# Mutations at the interface between a minibinder and KorA

A lone tyrosine near the C-terminus was the most distinctive residue of the binding site on KorA, a transcriptional regulator from Alcaligenaceae and the target of a 94-residue minibinder. All structures and outcomes below were computed by a structure prediction model rather than measured, and real binding may differ.

Target sequence: MTDQQFDLITGLLRMTSGPILTAARLVLVAGERQADAAREAGCRPNHLARAVAQINDAHDKIKQAYKIA

Starting binder: GKKKAKRRLMSAAERRAYKRLVMRLGLLYIRILEREEGVILSPKEIVEKVMEIYRIMKELIERAAEAAEDEEDAEIIEFGDDEMTEEEAAEVLA

Modelled complex:
Amino acid sequence: MTDQQFDLITGLLRMTSGPILTAARLVLVAGERQADAAREAGCRPNHLARAVAQINDAHDKIKQAYKIA
Amino acid sequence: GKKKAKRRLMSAAERRAYKRLVMRLGLLYIRILEREEGVILSPKEIVEKVMEIYRIMKELIERAAEAAEDEEDAEIIEFGDDEMTEEEAAEVLA
């Protein structure tokens, strides 16, 4: 996903954790591995995994809603 | 668990603020999708998609809050039966 899409989705989700958002951007936009991103940003790997899943789920659902109707 | 998250219903002001956020960010997201797919939505379709994005985000946020219920000091904010109305979503066209 693009940086713009990441910003819109995380804004809609009202995510506020700086380290988690930093790591999630490294994964979803820059393509880093989750373990590396979590270490780099200083967040727990399981919290990062949950955030990445939530962001991807929102992205997919909005795209599905757009395309279906 | 021993300690559970505190549940709180969103205030009217918080709901209005979030609806404005969805209108602004949701519209921008729709415009990105239009560009990517090469499709232009009618004003009515845009209103319908903004309403649907609100419904999607409400469900996802409430589901995420349920998953975090075991976290210490977590506060779960609930939407209740709130929906974005067609009249509210139409404000994106203004």
């Amino acid at each position: 996903m693009t940086d713009q899409q990441f910003d819109l989705i995380t804004g809609l989700l009202r995510m506020t954790s700086g380290p988690i958002l930093t790591a999630a951007r490294l994964v979803l936009v820059a393509g880093e591995r989750q373990a590396d991103a979590a270490r780099e940003a200083g967040c727990r790997p399981n919290h990062l995994a949950r955030a990445v899943a939530q962001i991807n789920d929102a992205h997919d659902k909005i795209k599905q809603a757009y395309k279906i109707a | 668990g021993k300690k559970k998250a505190k549940r709180r219903l969103m205030s009217a002001a918080e709901r209005r603020a979030y609806k404005r956020l969805v209108m602004r960010l949701g519209l921008l997201y729709i415009r990105i999708l239009e560009r990517e797919e090469g499709v232009i939505l009618s004003p009515k379709e845009i209103v319908e998609k903004v309403m649907e994005i609100y419904r999607i985000m409400k469900e996802l946020i409430e589901r995420a809050a349920e998953a975090a219920e075991d976290e210490e000091d977590a506060e779960i904010i609930e939407f209740g039966d709130d929906e974005m109305t067609e009249e509210e979503a139409a404000e994106v066209l203004a």

In the starting complex, this tyrosine, Tyr66, was surrounded by binder Leu33, Glu34, Glu37, Leu41 and Lys49. The binder's first helix also covered target Leu8 and Leu12, and its second helix met target Leu13 and Ile62. Each candidate was made from, and compared with, the best design so far, termed the reference.

## I56S

The I56S candidate was inferior by the score. In the second helix, binder Ile56 had rested against target Lys61 and Ile62, whereas serine reached only Lys61. Binder Met57 gained contacts with target Ala58 and Ile62, but these apparently did not make up for the lost hydrophobic side chain.

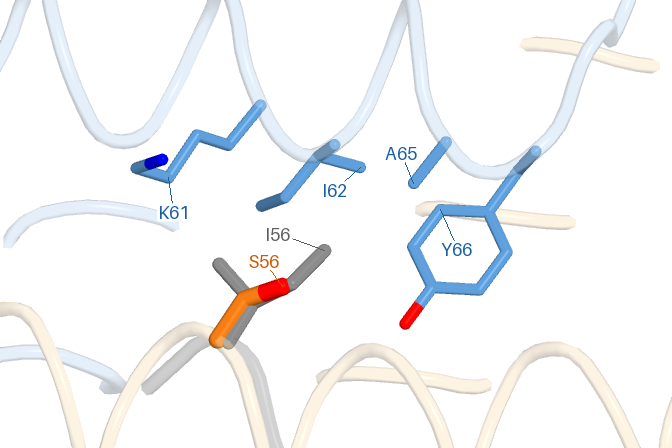
I56S near target Lys61 and Ile62, with the old side chain in gray, the new one in orange and target residues in blue. Each close-up shows one of several predicted models, with close polar atoms joined by dashes; the discussion ignores those that don't recur across predictions.

## L21F and A64V

Together, L21F and A64V were far inferior by the score. Binder Leu21, in the first helix, had only grazed target Gly11, Leu12 and Arg14, and phenylalanine settled against Gly11. In the second helix, binder Val64 made firmer contact with target Gln54 than alanine had. Binder Ile56 meanwhile lost target Ile62, so added bulk at either site may have disturbed the packing elsewhere.

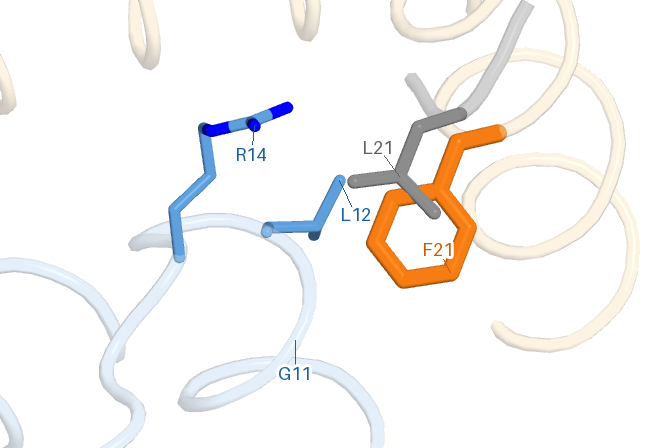
L21F beside target Gly11, Leu12 and Arg14.

## M57I

By the score, M57I was inferior to the reference. Both side chains lay against target Leu12 and Leu13 from the second helix, so the contacts did not explain the difference. Flexible methionine may have fitted these leucines better than a β-branched residue could.

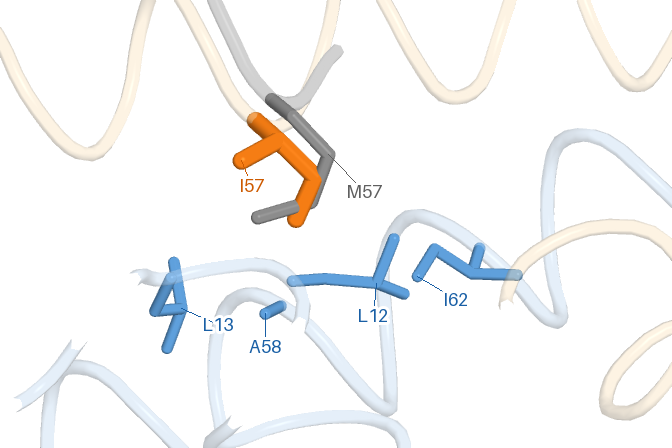
M57I with target Leu12, Leu13, Ala58 and Ile62.

## L28Y and E71R

The candidate carrying L28Y and E71R proved inferior by the score. Tyrosine preserved the first-helix contact with target Leu8. In a binder loop, however, Glu71 had formed a salt bridge with target Arg50, and arginine put a like charge there instead. Repulsion was a plausible cause, although neither mutation was tested alone.

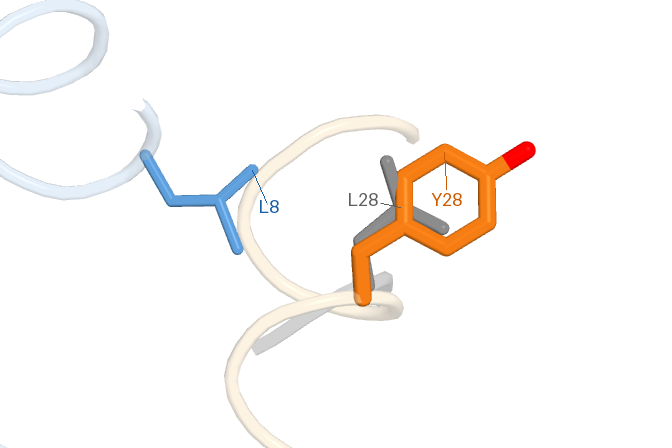
L28Y next to target Leu8.

## L33E

L33E gave a candidate that was inferior by the score. Like leucine, the first-helix glutamate touched target Tyr66, and it added a hydrogen bond to target Gln5. The cost of placing a charge against the aromatic ring probably outweighed that bond.

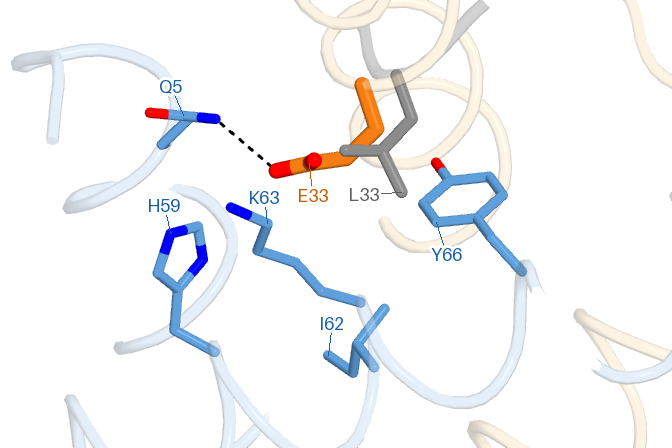
L33E among target Gln5, Ile62, Lys63 and Tyr66.

## G26R and L60V

With G26R and L60V, the design was far inferior by the score. Binder Gly26, in the first helix, had lain at the fringe of target Leu12, and arginine merely brushed target Tyr66. In the second helix, binder Val60 kept target Ala58 and Lys61 but lost Asp57. Binder Tyr29 also parted from target Leu8 and Ile9, suggesting that one or both mutations had loosened the hydrophobic center of the interface.

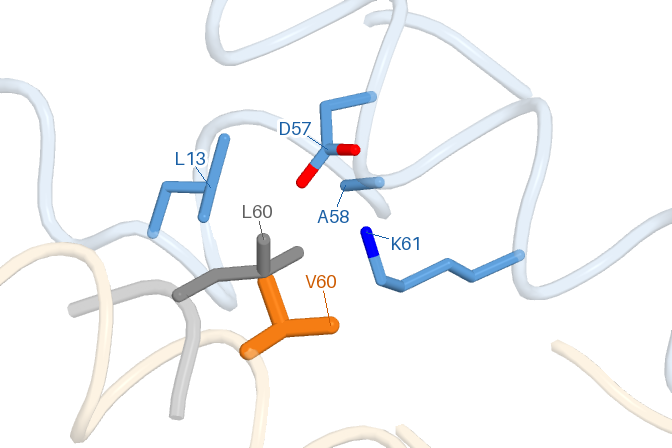
L60V with target Leu13, Asp57, Ala58 and Lys61.

## M57A and A89E

The pairing of M57A with A89E was inferior by the score. Where binder Met57 had covered target Leu12 and Leu13, alanine scarcely reached Leu12. Binder position 89, in the third helix, had no persistent target contact in either form. Lost packing at position 57 was therefore the likelier explanation, though it was not isolated.

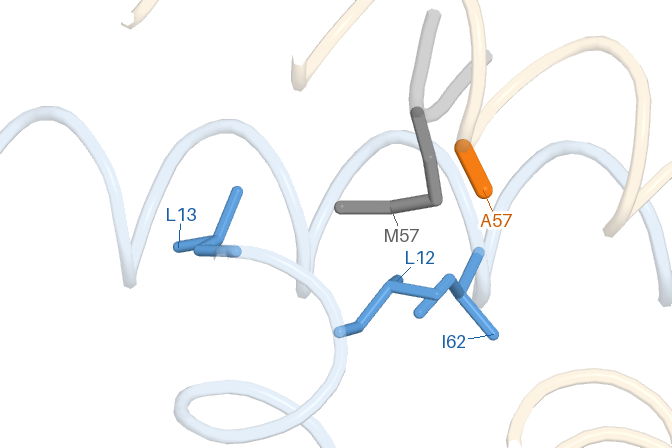
M57A facing target Leu12, Leu13 and Ile62.

## G26V and L28I

G26V combined with L28I was inferior to the reference by the score. Within the first helix, Val26 gained a backbone hydrogen bond to target Tyr66, and Ile28 reached target Gln4 as well as Leu8. The binder shifted on the target, however, and its Tyr18 and Val22 lost their packing against target Arg14 and Leu12, respectively. This rearrangement may have cost more than the new contacts supplied.

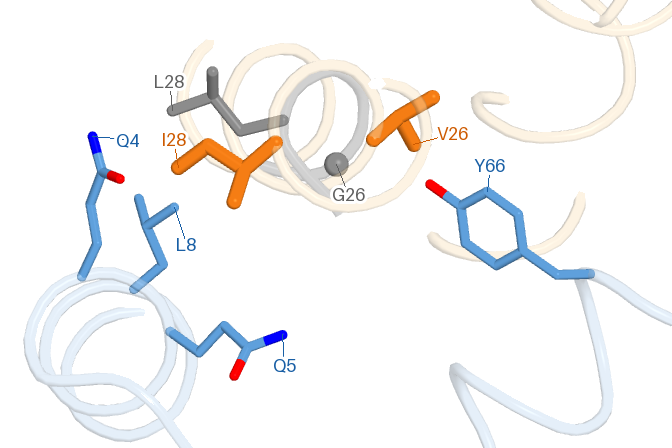
L28I and G26V near target Gln4, Gln5, Leu8 and Tyr66, with the old binder superimposed on the new pose.

## L28A and V39Y

The candidate with L28A and V39Y was superior by the score and became the reference. Despite its size, binder Ala28 still touched target Leu8. In the loop after the first helix, Val39 had hardly met target Tyr66, whereas Tyr39 formed a backbone hydrogen bond to it. A better-seated loop, reduced bulk at position 28, or both could have accounted for the gain.

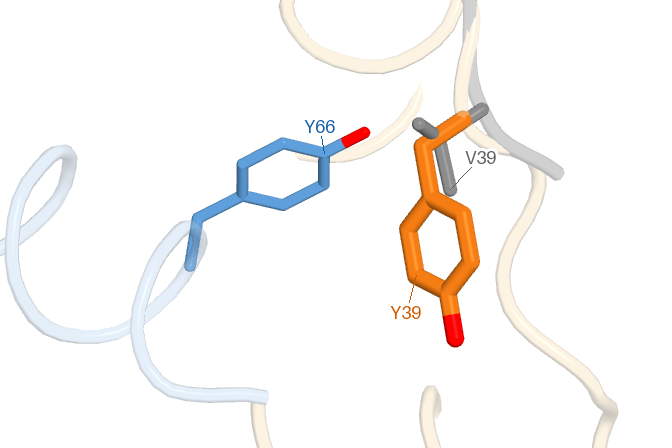
V39Y alongside target Tyr66.

## L41F

Against the new reference, L41F was far inferior by the score. This binder loop residue remained on target Tyr66, but binder Glu37 lost its contact with that tyrosine and binder Tyr39 lost its backbone hydrogen bond. The larger ring seemed to have displaced its neighbors.

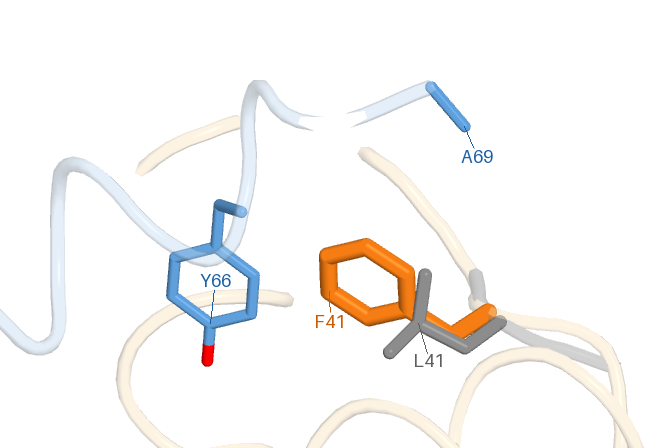
L41F near target Tyr66 and Ala69.

## V22W

V22W produced a candidate far inferior by the score. Tryptophan, like valine, met target Leu12 from the first helix, while binder Met57 gained contacts and binder Leu60 lost target Asp57. These changes did not readily explain so large a decline, although the indole may have been too bulky for the space.

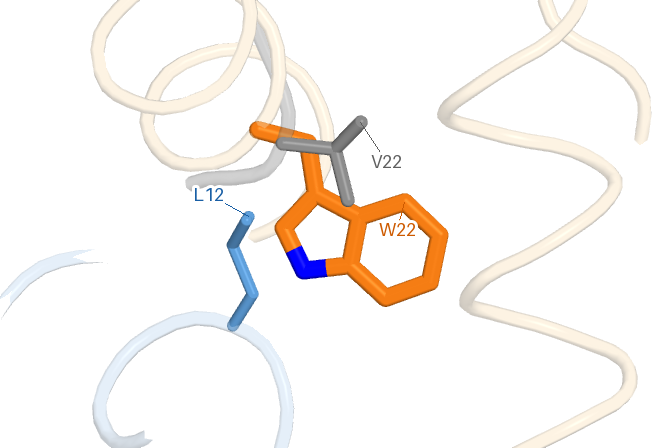
V22W against target Leu12.

## E34L

By the score, E34L was far inferior. In the reference, this first-helix glutamate made only marginal contact with target Tyr66, as did the leucine replacing it. The effect was probably indirect, since binder Tyr39 lost its backbone hydrogen bond to target Tyr66 and binder Leu60 separated from target Asp57.

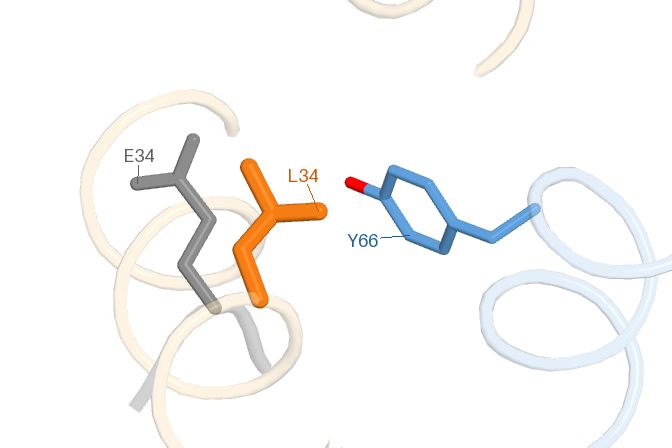
E34L in the vicinity of target Tyr66.

## L25A

L25A was superior by the score and was carried forward. In the first helix, Leu25 had spanned target Leu8, Gly11 and Leu12, of which alanine retained only Leu12. Binder Leu21 now lay against that leucine too, and binder Leu33 gained a backbone hydrogen bond to target Tyr66, although binder Glu36 lost its bond to target Gln5. The smaller side chain may have let the helix settle more favorably.

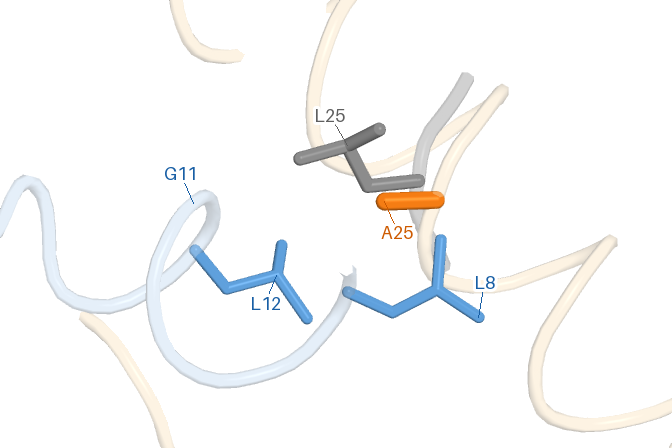
L25A opposite target Leu8, Gly11 and Leu12.

## Y39I

The Y39I candidate was comparable by the score, and the reference kept its tyrosine. Both loop residues leaned on target Tyr66 and formed the backbone hydrogen bond to it, which suggested that an aromatic ring was not required here.

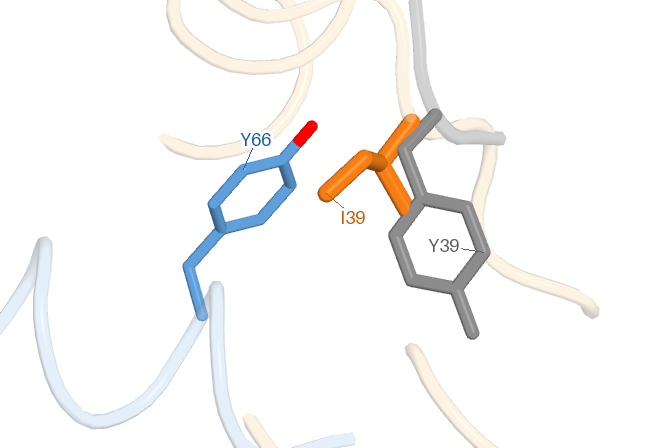
Y39I beside target Tyr66.

## K49V

K49V yielded a candidate superior by the score, which became the reference. In the second helix, Lys49 had hydrogen-bonded to the backbone of target Ala65 and touched Ala65 and Ala69. Valine gave up the bond and lay against target Ala65 and Tyr66, while binder Glu45 took over the Ala69 contact. A compact hydrophobic residue appeared to suit this largely nonpolar patch.

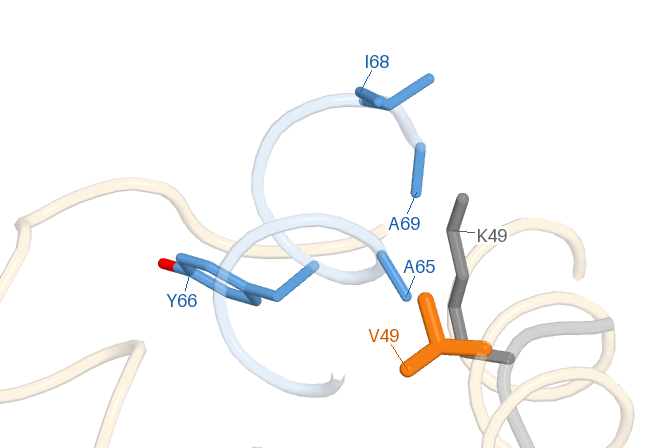
K49V with target Ala65, Tyr66, Ile68 and Ala69.

## I32N

I32N left the score essentially unchanged and was not retained. Asparagine preserved the first-helix packing against target Gln4 and Gln5 and hydrogen-bonded to both, and binder Arg35 gained a bond to Gln4. Such bonds may have done little more than replace those that the polar groups would make with water.

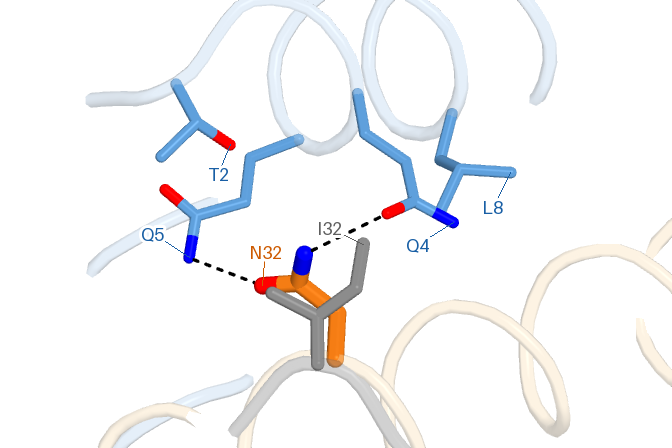
I32N near target Thr2, Gln4, Gln5 and Leu8.

## E37Q and V49K

Introducing E37Q with the reversion V49K made the design inferior by the score. In the first helix, Gln37 touched target Tyr66 just as glutamate had. Binder Lys49 bonded to the backbone of target Ala65 and Ile68, but binder Glu45 and Glu52 lost target Ala69 and Ala65, respectively. The result agreed with the earlier preference for valine, though E37Q may have contributed.

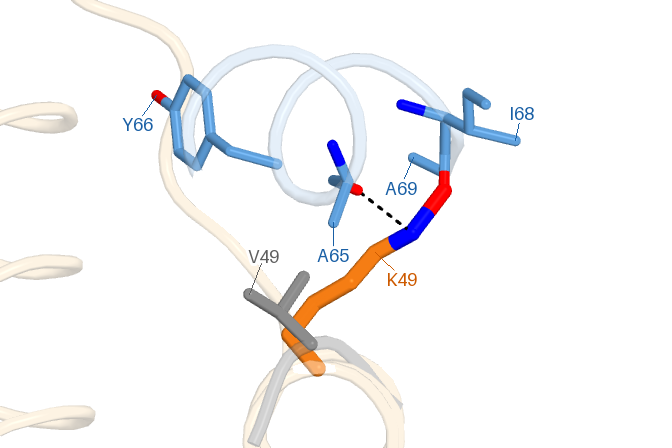
V49K among target Ala65, Tyr66, Ile68 and Ala69.

## The design with L25A, L28A, V39Y and K49V

The best design overall carried L25A, L28A, V39Y and K49V. It was far superior to the starting binder by the score, and its interface was predicted with confidence.

Final binder: GKKKAKRRLMSAAERRAYKRLVMRAGLAYIRILEREEGYILSPKEIVEVVMEIYRIMKELIERAAEAAEDEEDAEIIEFGDDEMTEEEAAEVLA

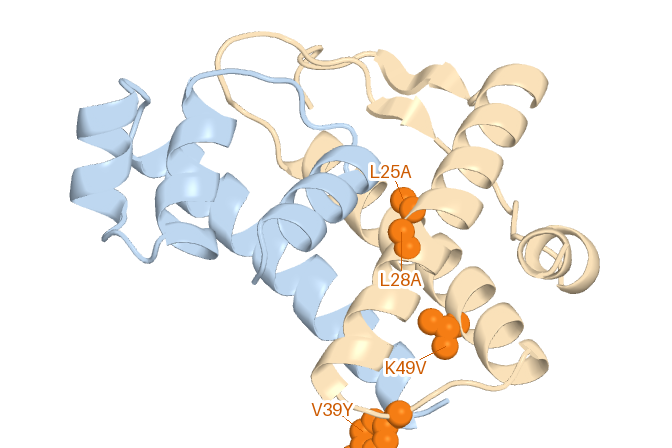
The final complex, with the target in pale blue, the binder in pale orange and side chains that differ from the start as orange spheres.

The predictions favored a binder that covered two hydrophobic regions of KorA without crowding them. Over target Leu8 and Leu12, this meant small binder residues: valine rather than tryptophan at 22, alanine at 25 and, less certainly, alanine at 28. Binder Tyr18 and Tyr29, which were never varied, added packing and hydrogen bonds. Toward target Leu13 and Ile62, substantial nonpolar side chains were preferred, namely binder Ile56 and Met57, with Leu60 alongside.

Around target Tyr66, the predictions favored leucine at binder positions 33 and 41, valine at 49, and tyrosine or isoleucine at 39 with its backbone hydrogen bond intact. They disfavored a charge at 33, leucine in place of Glu34, an aromatic ring at 41 and, tentatively, a positive charge facing target Arg50. Additional side-chain hydrogen bonds were no reliable route to stronger predicted binding, which appeared to depend more on nonpolar residues of fitting size.